Engineer: The site on this oxidoreductase is mostly helical, with small hydrophobic side chains lying among charged ones. How does a nanobody cover the greasy parts while satisfying the polar groups beside them?

The target is: MTKIWKEGGFVNDDPWVVETEEVKAGSNEKAILGLDAFLEQAAGGASGLGVLIAPADDVTRLAPHLDRIALVALGFPAFNDGRAFSHASLLRSRLGFEGEVRAVGDVLIDQIPLMLRCGVDSFAVTNATAIKMLSEGRLPGIANHYQPTAKPSTDAKSYSWRRVS

The starting nanobody is: QLQLVESGGGLVQPGGSLRLSCEASGFIFGITIEAWYRQAPGKQRELVAFIYSDGGTVYADSVKGRFTISRDNAKNTVYLQMNSLRPEDTAIYYCAKYVIYYDRPMEIYWGKGTPVTVSS

Predicted structure:
């Protein structure tokens, strides 16, 4: 089961669905399109779109269409491939994209701190251990993690994440 | 500084053809995407066509099959071949260049526009 995580916790009722040949967004959902389908819809004047960028895709093709994009999903493959990190950095620092950037695919919990630093906002998490760690406020390498206690204090907003700016 | 100069606009009858040119002068360090936009009187500027650095192209639905964007890198020039022109193609046509620098944010350069009128 896929859960969407943002800094501060899991998101309920996320509307985004990655479209494939077999899977289409329903009436209450928003489509994340493959790059070619996105480019066709953006050229047709559509806005509020989601687009998936696989590691081999040319993310610079998004440059003229940034105002039509609500969410860019970056595919992280099952093997160690740094292109999605480069895509995130390019989106934020060179293209100036201000919408939501989401990590999808093989999202490894120990890489989330680097993804946050590269400007990723949300994470599609499927690994049960990763979901458990995130629900407990555990994220490797984040300096602002609280240590777990036997009895949580109501005064502890005890969980905060370093924001990549 | 980078300057873009459009040419080739004019008056043409419905069904006719025009070829617009956009010549760039100046120095570019970066990945570039070239585009044609148009703006009819009283309307918002709208996309016509893009050509990406790898040569891939995208067209607005209203011009697909009638217009062709192309590029001659040796002449630093981008073209728009417009065939089967219709009165609704009447607009000022602007070329644009998106320059994606390696060391700073992207910039967009615009030409001053070339008018196209499609009328009997």
């Amino acid at each position: 089961m896929t859960k969407i995580w943002k800094e501060g916790g899991f998101v309920n009722d996320d509307p985004w669905v990655v479209e494939t040949e077999e899977v289409k967004a329903g009436s209450n959902e928003k489509a994340i399109l493959g790059l070619d389908a996105f480019l066709e819809q953006a050229a047709g004047g559509a806005s509020g779109l989601g687009v998936l960028i696989a590691p081999a895709d040319d993310v610079t093709r998004l440059a003229p269409h940034l105002d039509r994009i609500a969410l860019v999903a970056l595919g992280f493959p099952a093997f160690n491939d740094g292109r999605a990190f480069s895509h995130a950095s390019l989106l934020r620092s060179r293209l100036g994209f201000e919408g939501e950037v989401r990590a999808v695919g093989d999202v490894l919990i120990d890489q989330i701190p680097l993804m946050l630093r590269c400007g990723v906002d949300s994470f599609a998490v499927t690994n049960a251990t990763a979901i458990k760690m995130l629900s407990e406020g555990r994220l490797p390498g984040i300096a602002n993690h609280y240590q777990p206690t036997a009895k949580p204090s109501t005064d502890a907003k005890s969980y905060s994440w370093r924001r990549v700016s | 500084q980078l300057q873009l100069v459009e040419s080739g606009g004019g008056l043409v009858q419905p069904g006719g053809s025009l070829r617009l040119s956009c010549e760039a002068s100046g120095f570019i360090f970066g990945i570039t995407i070239e585009a044609w936009y148009r703006q009819a009187p009283g309307k918002q500027r709208e996309l016509v066509a893009f050509i990406y650095s790898d040569g891939g192209t995208v067209y607005a639905d209203s011009v697909k099959g009638r217009f062709t964007i192309s590029r001659d890198n040796a002449k630093n020039t981008v073209y728009l071949q417009m065939n089967s022109l219709r009165p609704e193609d009447t607009a000022i046509y602007y070329c644009a260049k998106y320059v994606i620098y390696y060391d700073r944010p992207m910039e967009i350069y615009w030409g001053k526009g070339t008018p196209v009128t499609v009328s009997s």

Analyst: All structures here are computed, and each effect on binding is a judgment from the predicted interface, not a measurement. Numbering runs sequentially along each chain, without an antibody scheme. Each variant is compared with the best design so far, the reference.

Engineer: Binder Y52, in CDR2, lies against target R61 and hydrogen-bonds to target H65. What does Y52→F do?

Analyst: Predicted affinity falls sharply, so Y52 stays. No reliable pose emerges. Phenylalanine lacks only the hydroxyl, which suggests that its hydrogen bond matters.

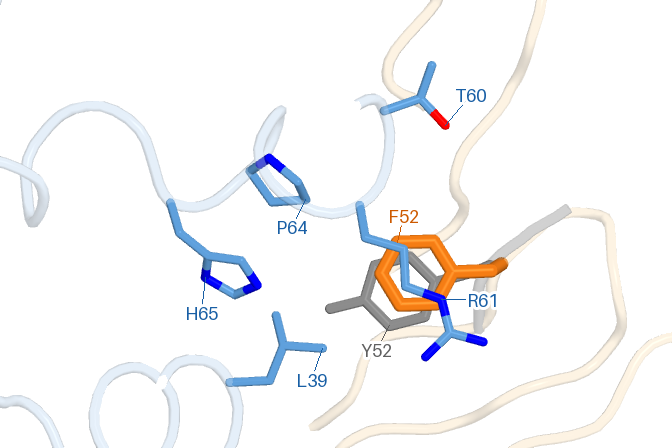
Y52→F overlaid on the reference pose, with the old side chain gray, the new one orange and target L39, T60, R61, P64 and H65 blue. These views use one predicted model apiece and draw its polar contacts as dashes; the text counts only contacts that most of the models share.

Engineer: And I108→V, at a CDR3 position with no lasting target contact?

Analyst: It is predicted to improve binding and becomes the reference. Valine makes no lasting contact either, so the contacts don't explain the gain.

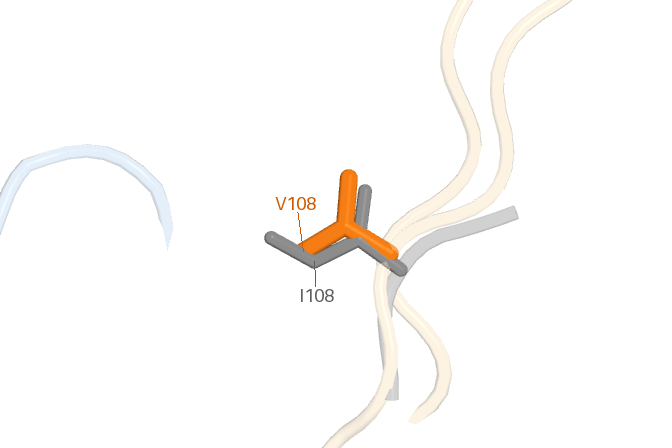
I108→V, with no target residue close enough to show.

Engineer: I100 in CDR3 rests against target T60, A63 and L95. How does I100→F fare?

Analyst: It underperforms badly in silico, and I100 is kept. The binder can't be placed with confidence; perhaps the rigid ring is too bulky for that space.

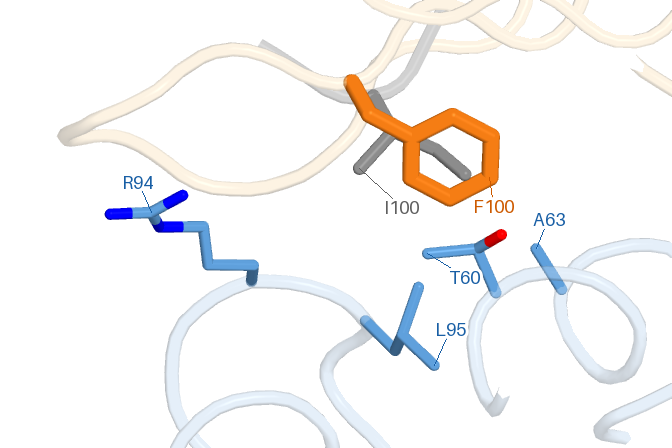
I100→F with target T60, A63, R94 and L95.

Engineer: What about F50→L in CDR2, where the ring touches target P64 and H65?

Analyst: This mutation is expected to help and is carried forward. Leucine keeps only the P64 contact. Binder Y52 trades its hydrogen bond to H65 for one to the target's R61 backbone, binder Y98 gains contact with target A63, and binder D54 no longer sits near the like-charged target D58. A smaller side chain may let the whole interface settle.

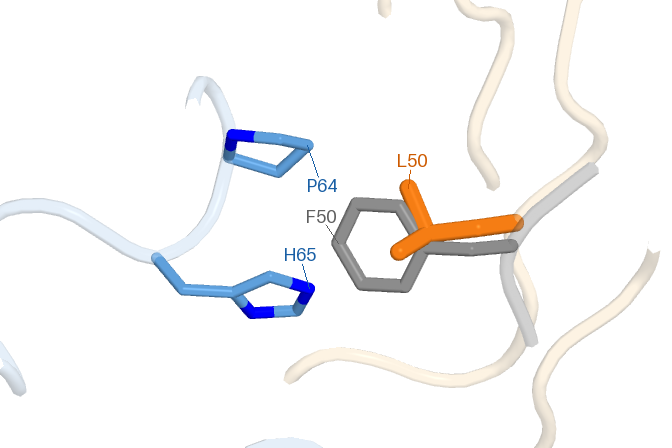
F50→L with target P64 and H65.

Engineer: V58 in CDR2 only grazes target L39 and A43. What happens with V58→I?

Analyst: Predicted affinity rises, making this the reference. Isoleucine sits against L39, and binder Y52 regains its bond to target H65 while keeping the backbone one. The extra carbon probably closes a small hydrophobic gap.

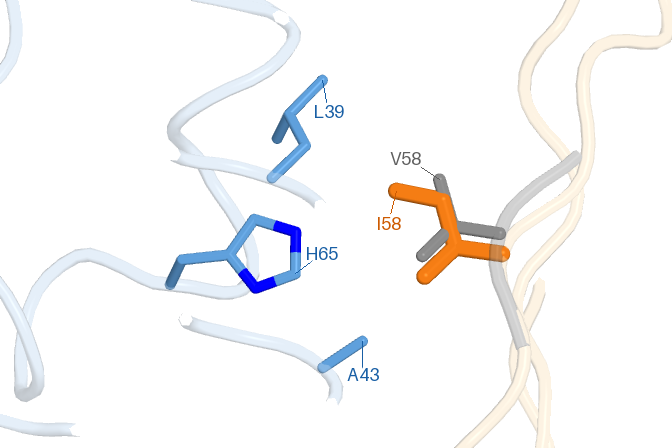
V58→I with target L39, A43 and H65.

Engineer: And T32→S in CDR1, where threonine has no persistent contact with the target?

Analyst: It is predicted to be harmless but no better, so T32 remains. Serine doesn't engage the target either, which likely explains the indifference.

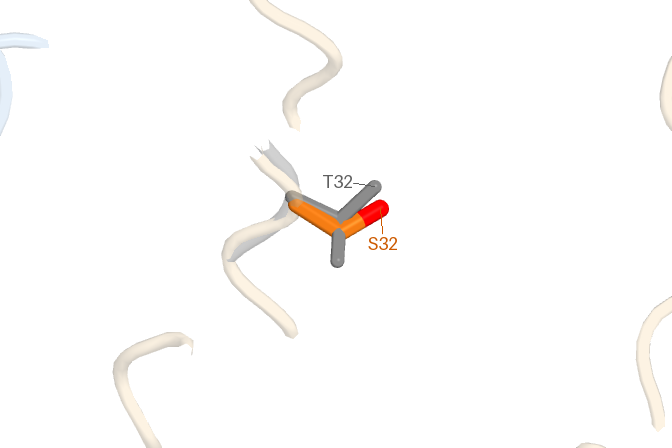
T32→S, with no target residue within drawing range.

Engineer: Binder Y52 now touches target R61 and bonds to both its backbone and H65. What does Y52→D give?

Analyst: It is predicted to impair binding severely and is dropped. There is no dependable pose to inspect, but aspartate presumably lacks both the reach for those bonds and the ring's packing surface.

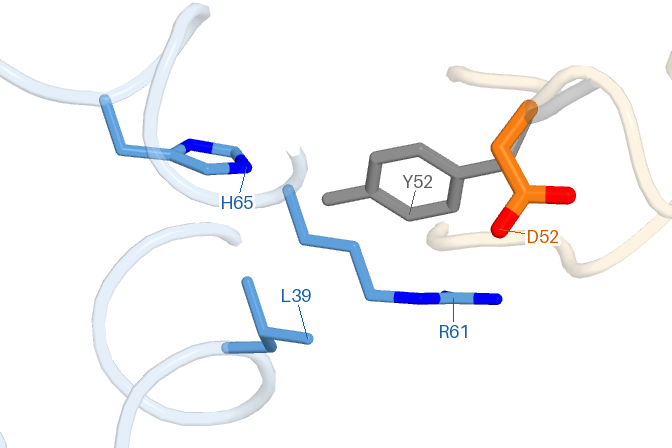
Y52→D overlaid on the reference pose, with target L39, R61 and H65.

Engineer: M106 in CDR3 contacts target A63 and L95, and its backbone hydrogen-bonds to that of target R94. What about M106→P?

Analyst: That is expected to hurt, and M106 stays. Proline touches R94 and L95, but the backbone bond disappears, and both this position and binder Y98 lose target A63. Proline has no amide hydrogen and restricts the backbone, either of which could disrupt the pairing.

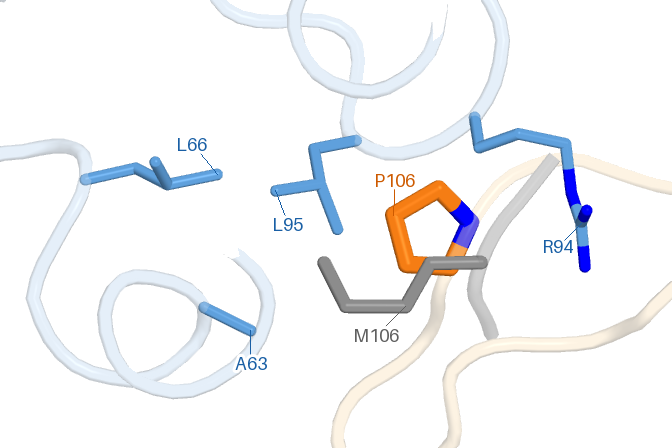
M106→P with target A63, L66, R94 and L95.

Engineer: Y59 in CDR2 just brushes target A43. How does Y59→V compare?

Analyst: Predicted affinity holds about level, and the reference stands. Valine also brushes A43, while binder D61 picks up a contact with target G44. This edge of the interface seems to contribute little.

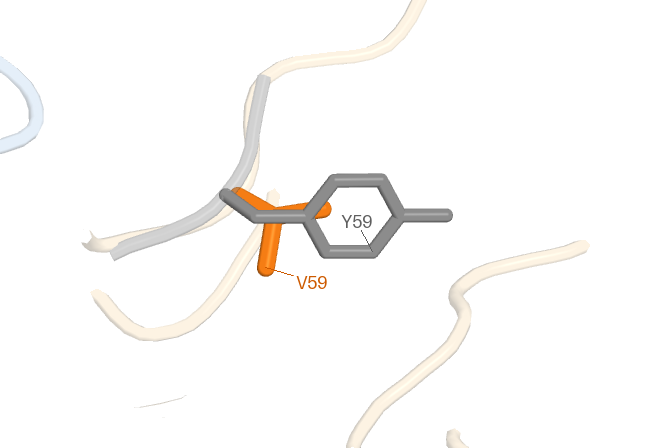
Y59→V, with no target residue near enough to appear.

Engineer: Y102 in CDR3 makes a backbone hydrogen bond to target R94. What comes of Y102→D?

Analyst: The variant performs much like the reference in silico and isn't adopted. The bond persists, probably because it doesn't depend on the tyrosine ring.

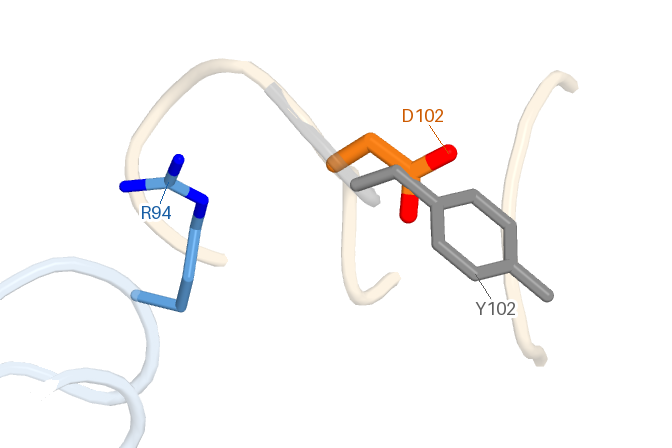
Y102→D with target R94.

Engineer: And Y102→I, at that same link to target R94?

Analyst: Again, little change in binding is predicted, so Y102 remains. The backbone bond survives with aromatic, acidic and branched side chains alike, suggesting that the main chain does the work.

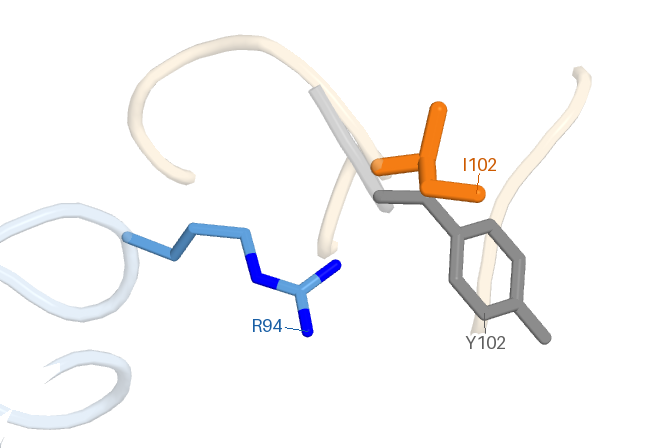
Y102→I with target R94.

Engineer: What does Y52→T do where the binder's tyrosine bridges target R61 and H65?

Analyst: It is predicted to be very harmful and is set aside. No trustworthy pose results. Threonine has a hydroxyl, but probably holds it too near the backbone to substitute for tyrosine's.

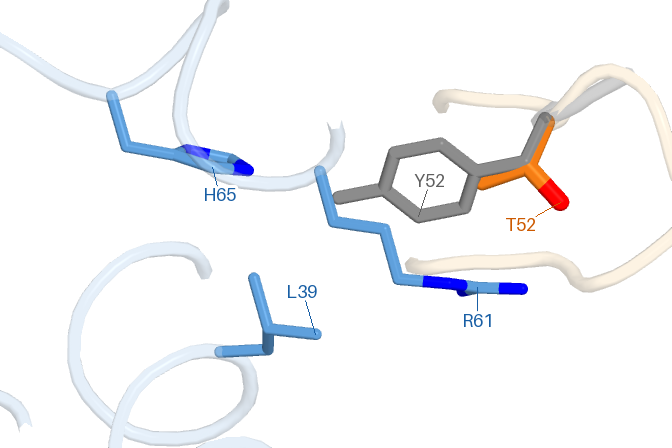
Y52→T overlaid on the reference pose, with target L39, R61 and H65.

Engineer: How about Y52→F in the present reference, where tyrosine bonds to the target's R61 backbone as well as H65?

Analyst: Predicted affinity falls steeply here too, so tyrosine stays. This time the ring is placed, against target L39 and R61, but both hydrogen bonds are gone. Packing alone apparently can't replace them.

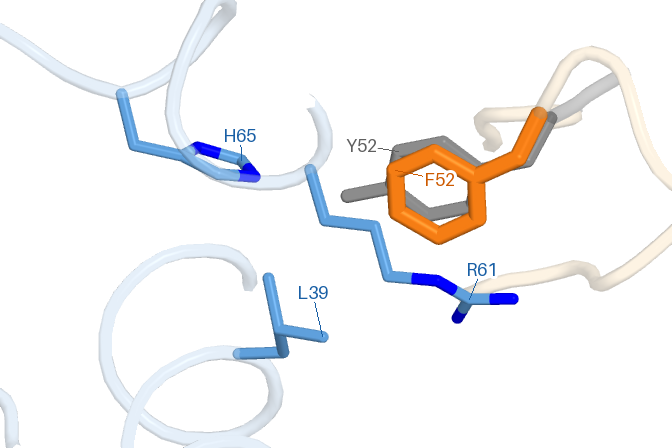
Y52→F with target L39, R61 and H65.

Engineer: I31 in CDR1 hardly reaches target T60. What follows from I31→H?

Analyst: It is expected to make little difference and isn't kept. Histidine hydrogen-bonds to T60, while binder I100 loses contact with target A63. The two may offset each other, or the new bond may be worth little more than one to water.

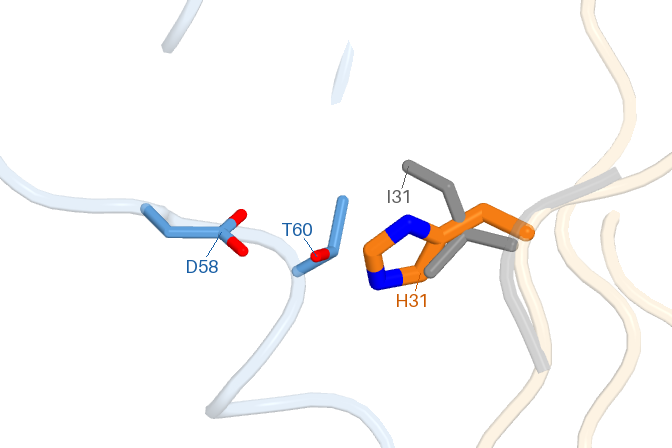
I31→H with target D58 and T60.

Engineer: D54 in CDR2 forms a salt bridge with target R61. What about D54→W?

Analyst: The variant underperforms by a wide margin in silico, and D54 is retained. Its pose is uncertain. Losing the charge pair is a plausible cause, though tryptophan's bulk could also be responsible.

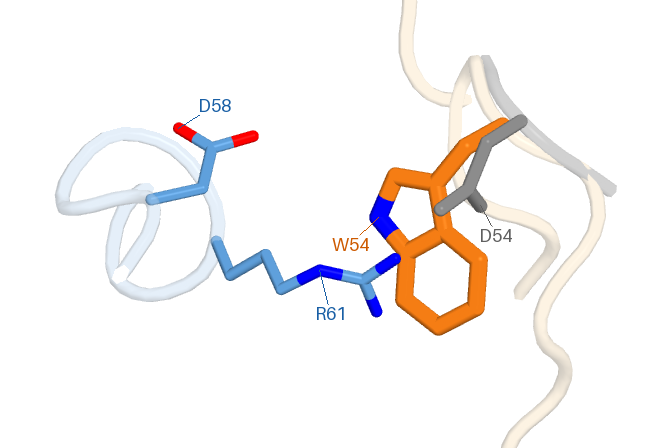
D54→W overlaid on the reference pose, with target D58 and R61.

Engineer: Y98 in CDR3 lies over target A63 and P64. How does Y98→W do?

Analyst: It is predicted to be roughly neutral, leaving Y98 in place. Tryptophan covers the same two residues, so either aromatic face seems adequate.

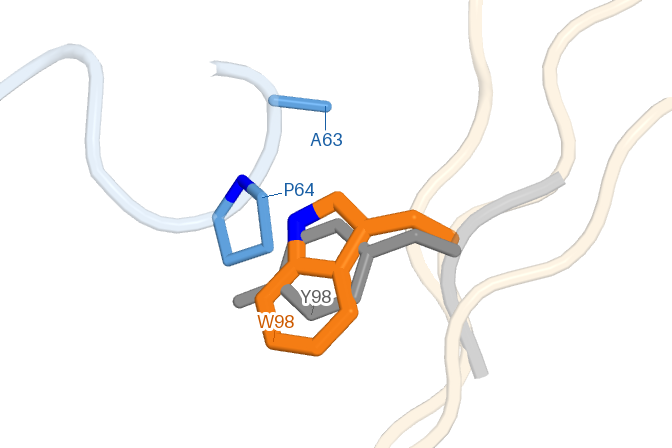
Y98→W with target A63 and P64.

Engineer: And I31→L, where the binder's isoleucine skims target T60?

Analyst: Predicted affinity hardly moves, and I31 stays. Leucine's contact is just as faint, as might be expected from swapping isomers at the rim.

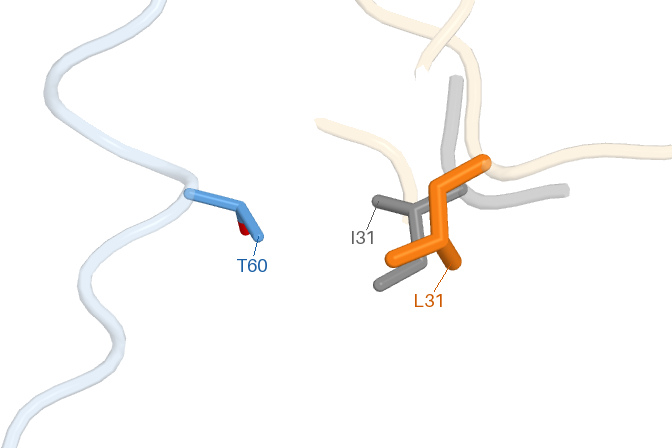
I31→L with target T60.

Engineer: Which design comes out best overall?

Analyst: The one carrying I108→V, F50→L and V58→I. It far outperforms the start in silico, and its interface is predicted with confidence.

Its sequence is: QLQLVESGGGLVQPGGSLRLSCEASGFIFGITIEAWYRQAPGKQRELVALIYSDGGTIYADSVKGRFTISRDNAKNTVYLQMNSLRPEDTAIYYCAKYVIYYDRPMEVYWGKGTPVTVSS

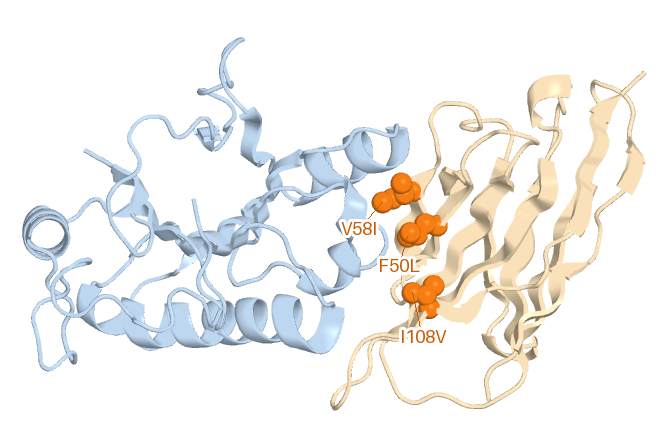
The final complex, with the target pale blue, the binder pale orange and the side chains that differ from the start as orange spheres.

Engineer: So what does this target want from a binder?

Analyst: The predictions favor a polar anchor in CDR2: tyrosine at 52, bonding to target H65 and the R61 backbone, and aspartate at 54, pairing with R61's charge. Around it they favor fitted aliphatic side chains, with leucine at 50 on target P64, isoleucine at 58 on target L39 and isoleucine at 100 among target T60, A63 and L95. Position 98 accepts tyrosine or tryptophan, and valine is preferred at 108 for reasons the contacts don't reveal.

CDR3 also holds target R94 through backbone bonds from 102 and 106, with M106 adding hydrophobic contact. Binder I33, L47 and K64 meet target P64, A43 and E40 respectively, though no variant tests them. Binder positions 31, 32, 59 and 102 tolerate the mutations tried without benefit. The predictions argue against removing the hydroxyl or shortening the side chain at 52, putting large aromatics at 54 or 100, and placing proline at 106.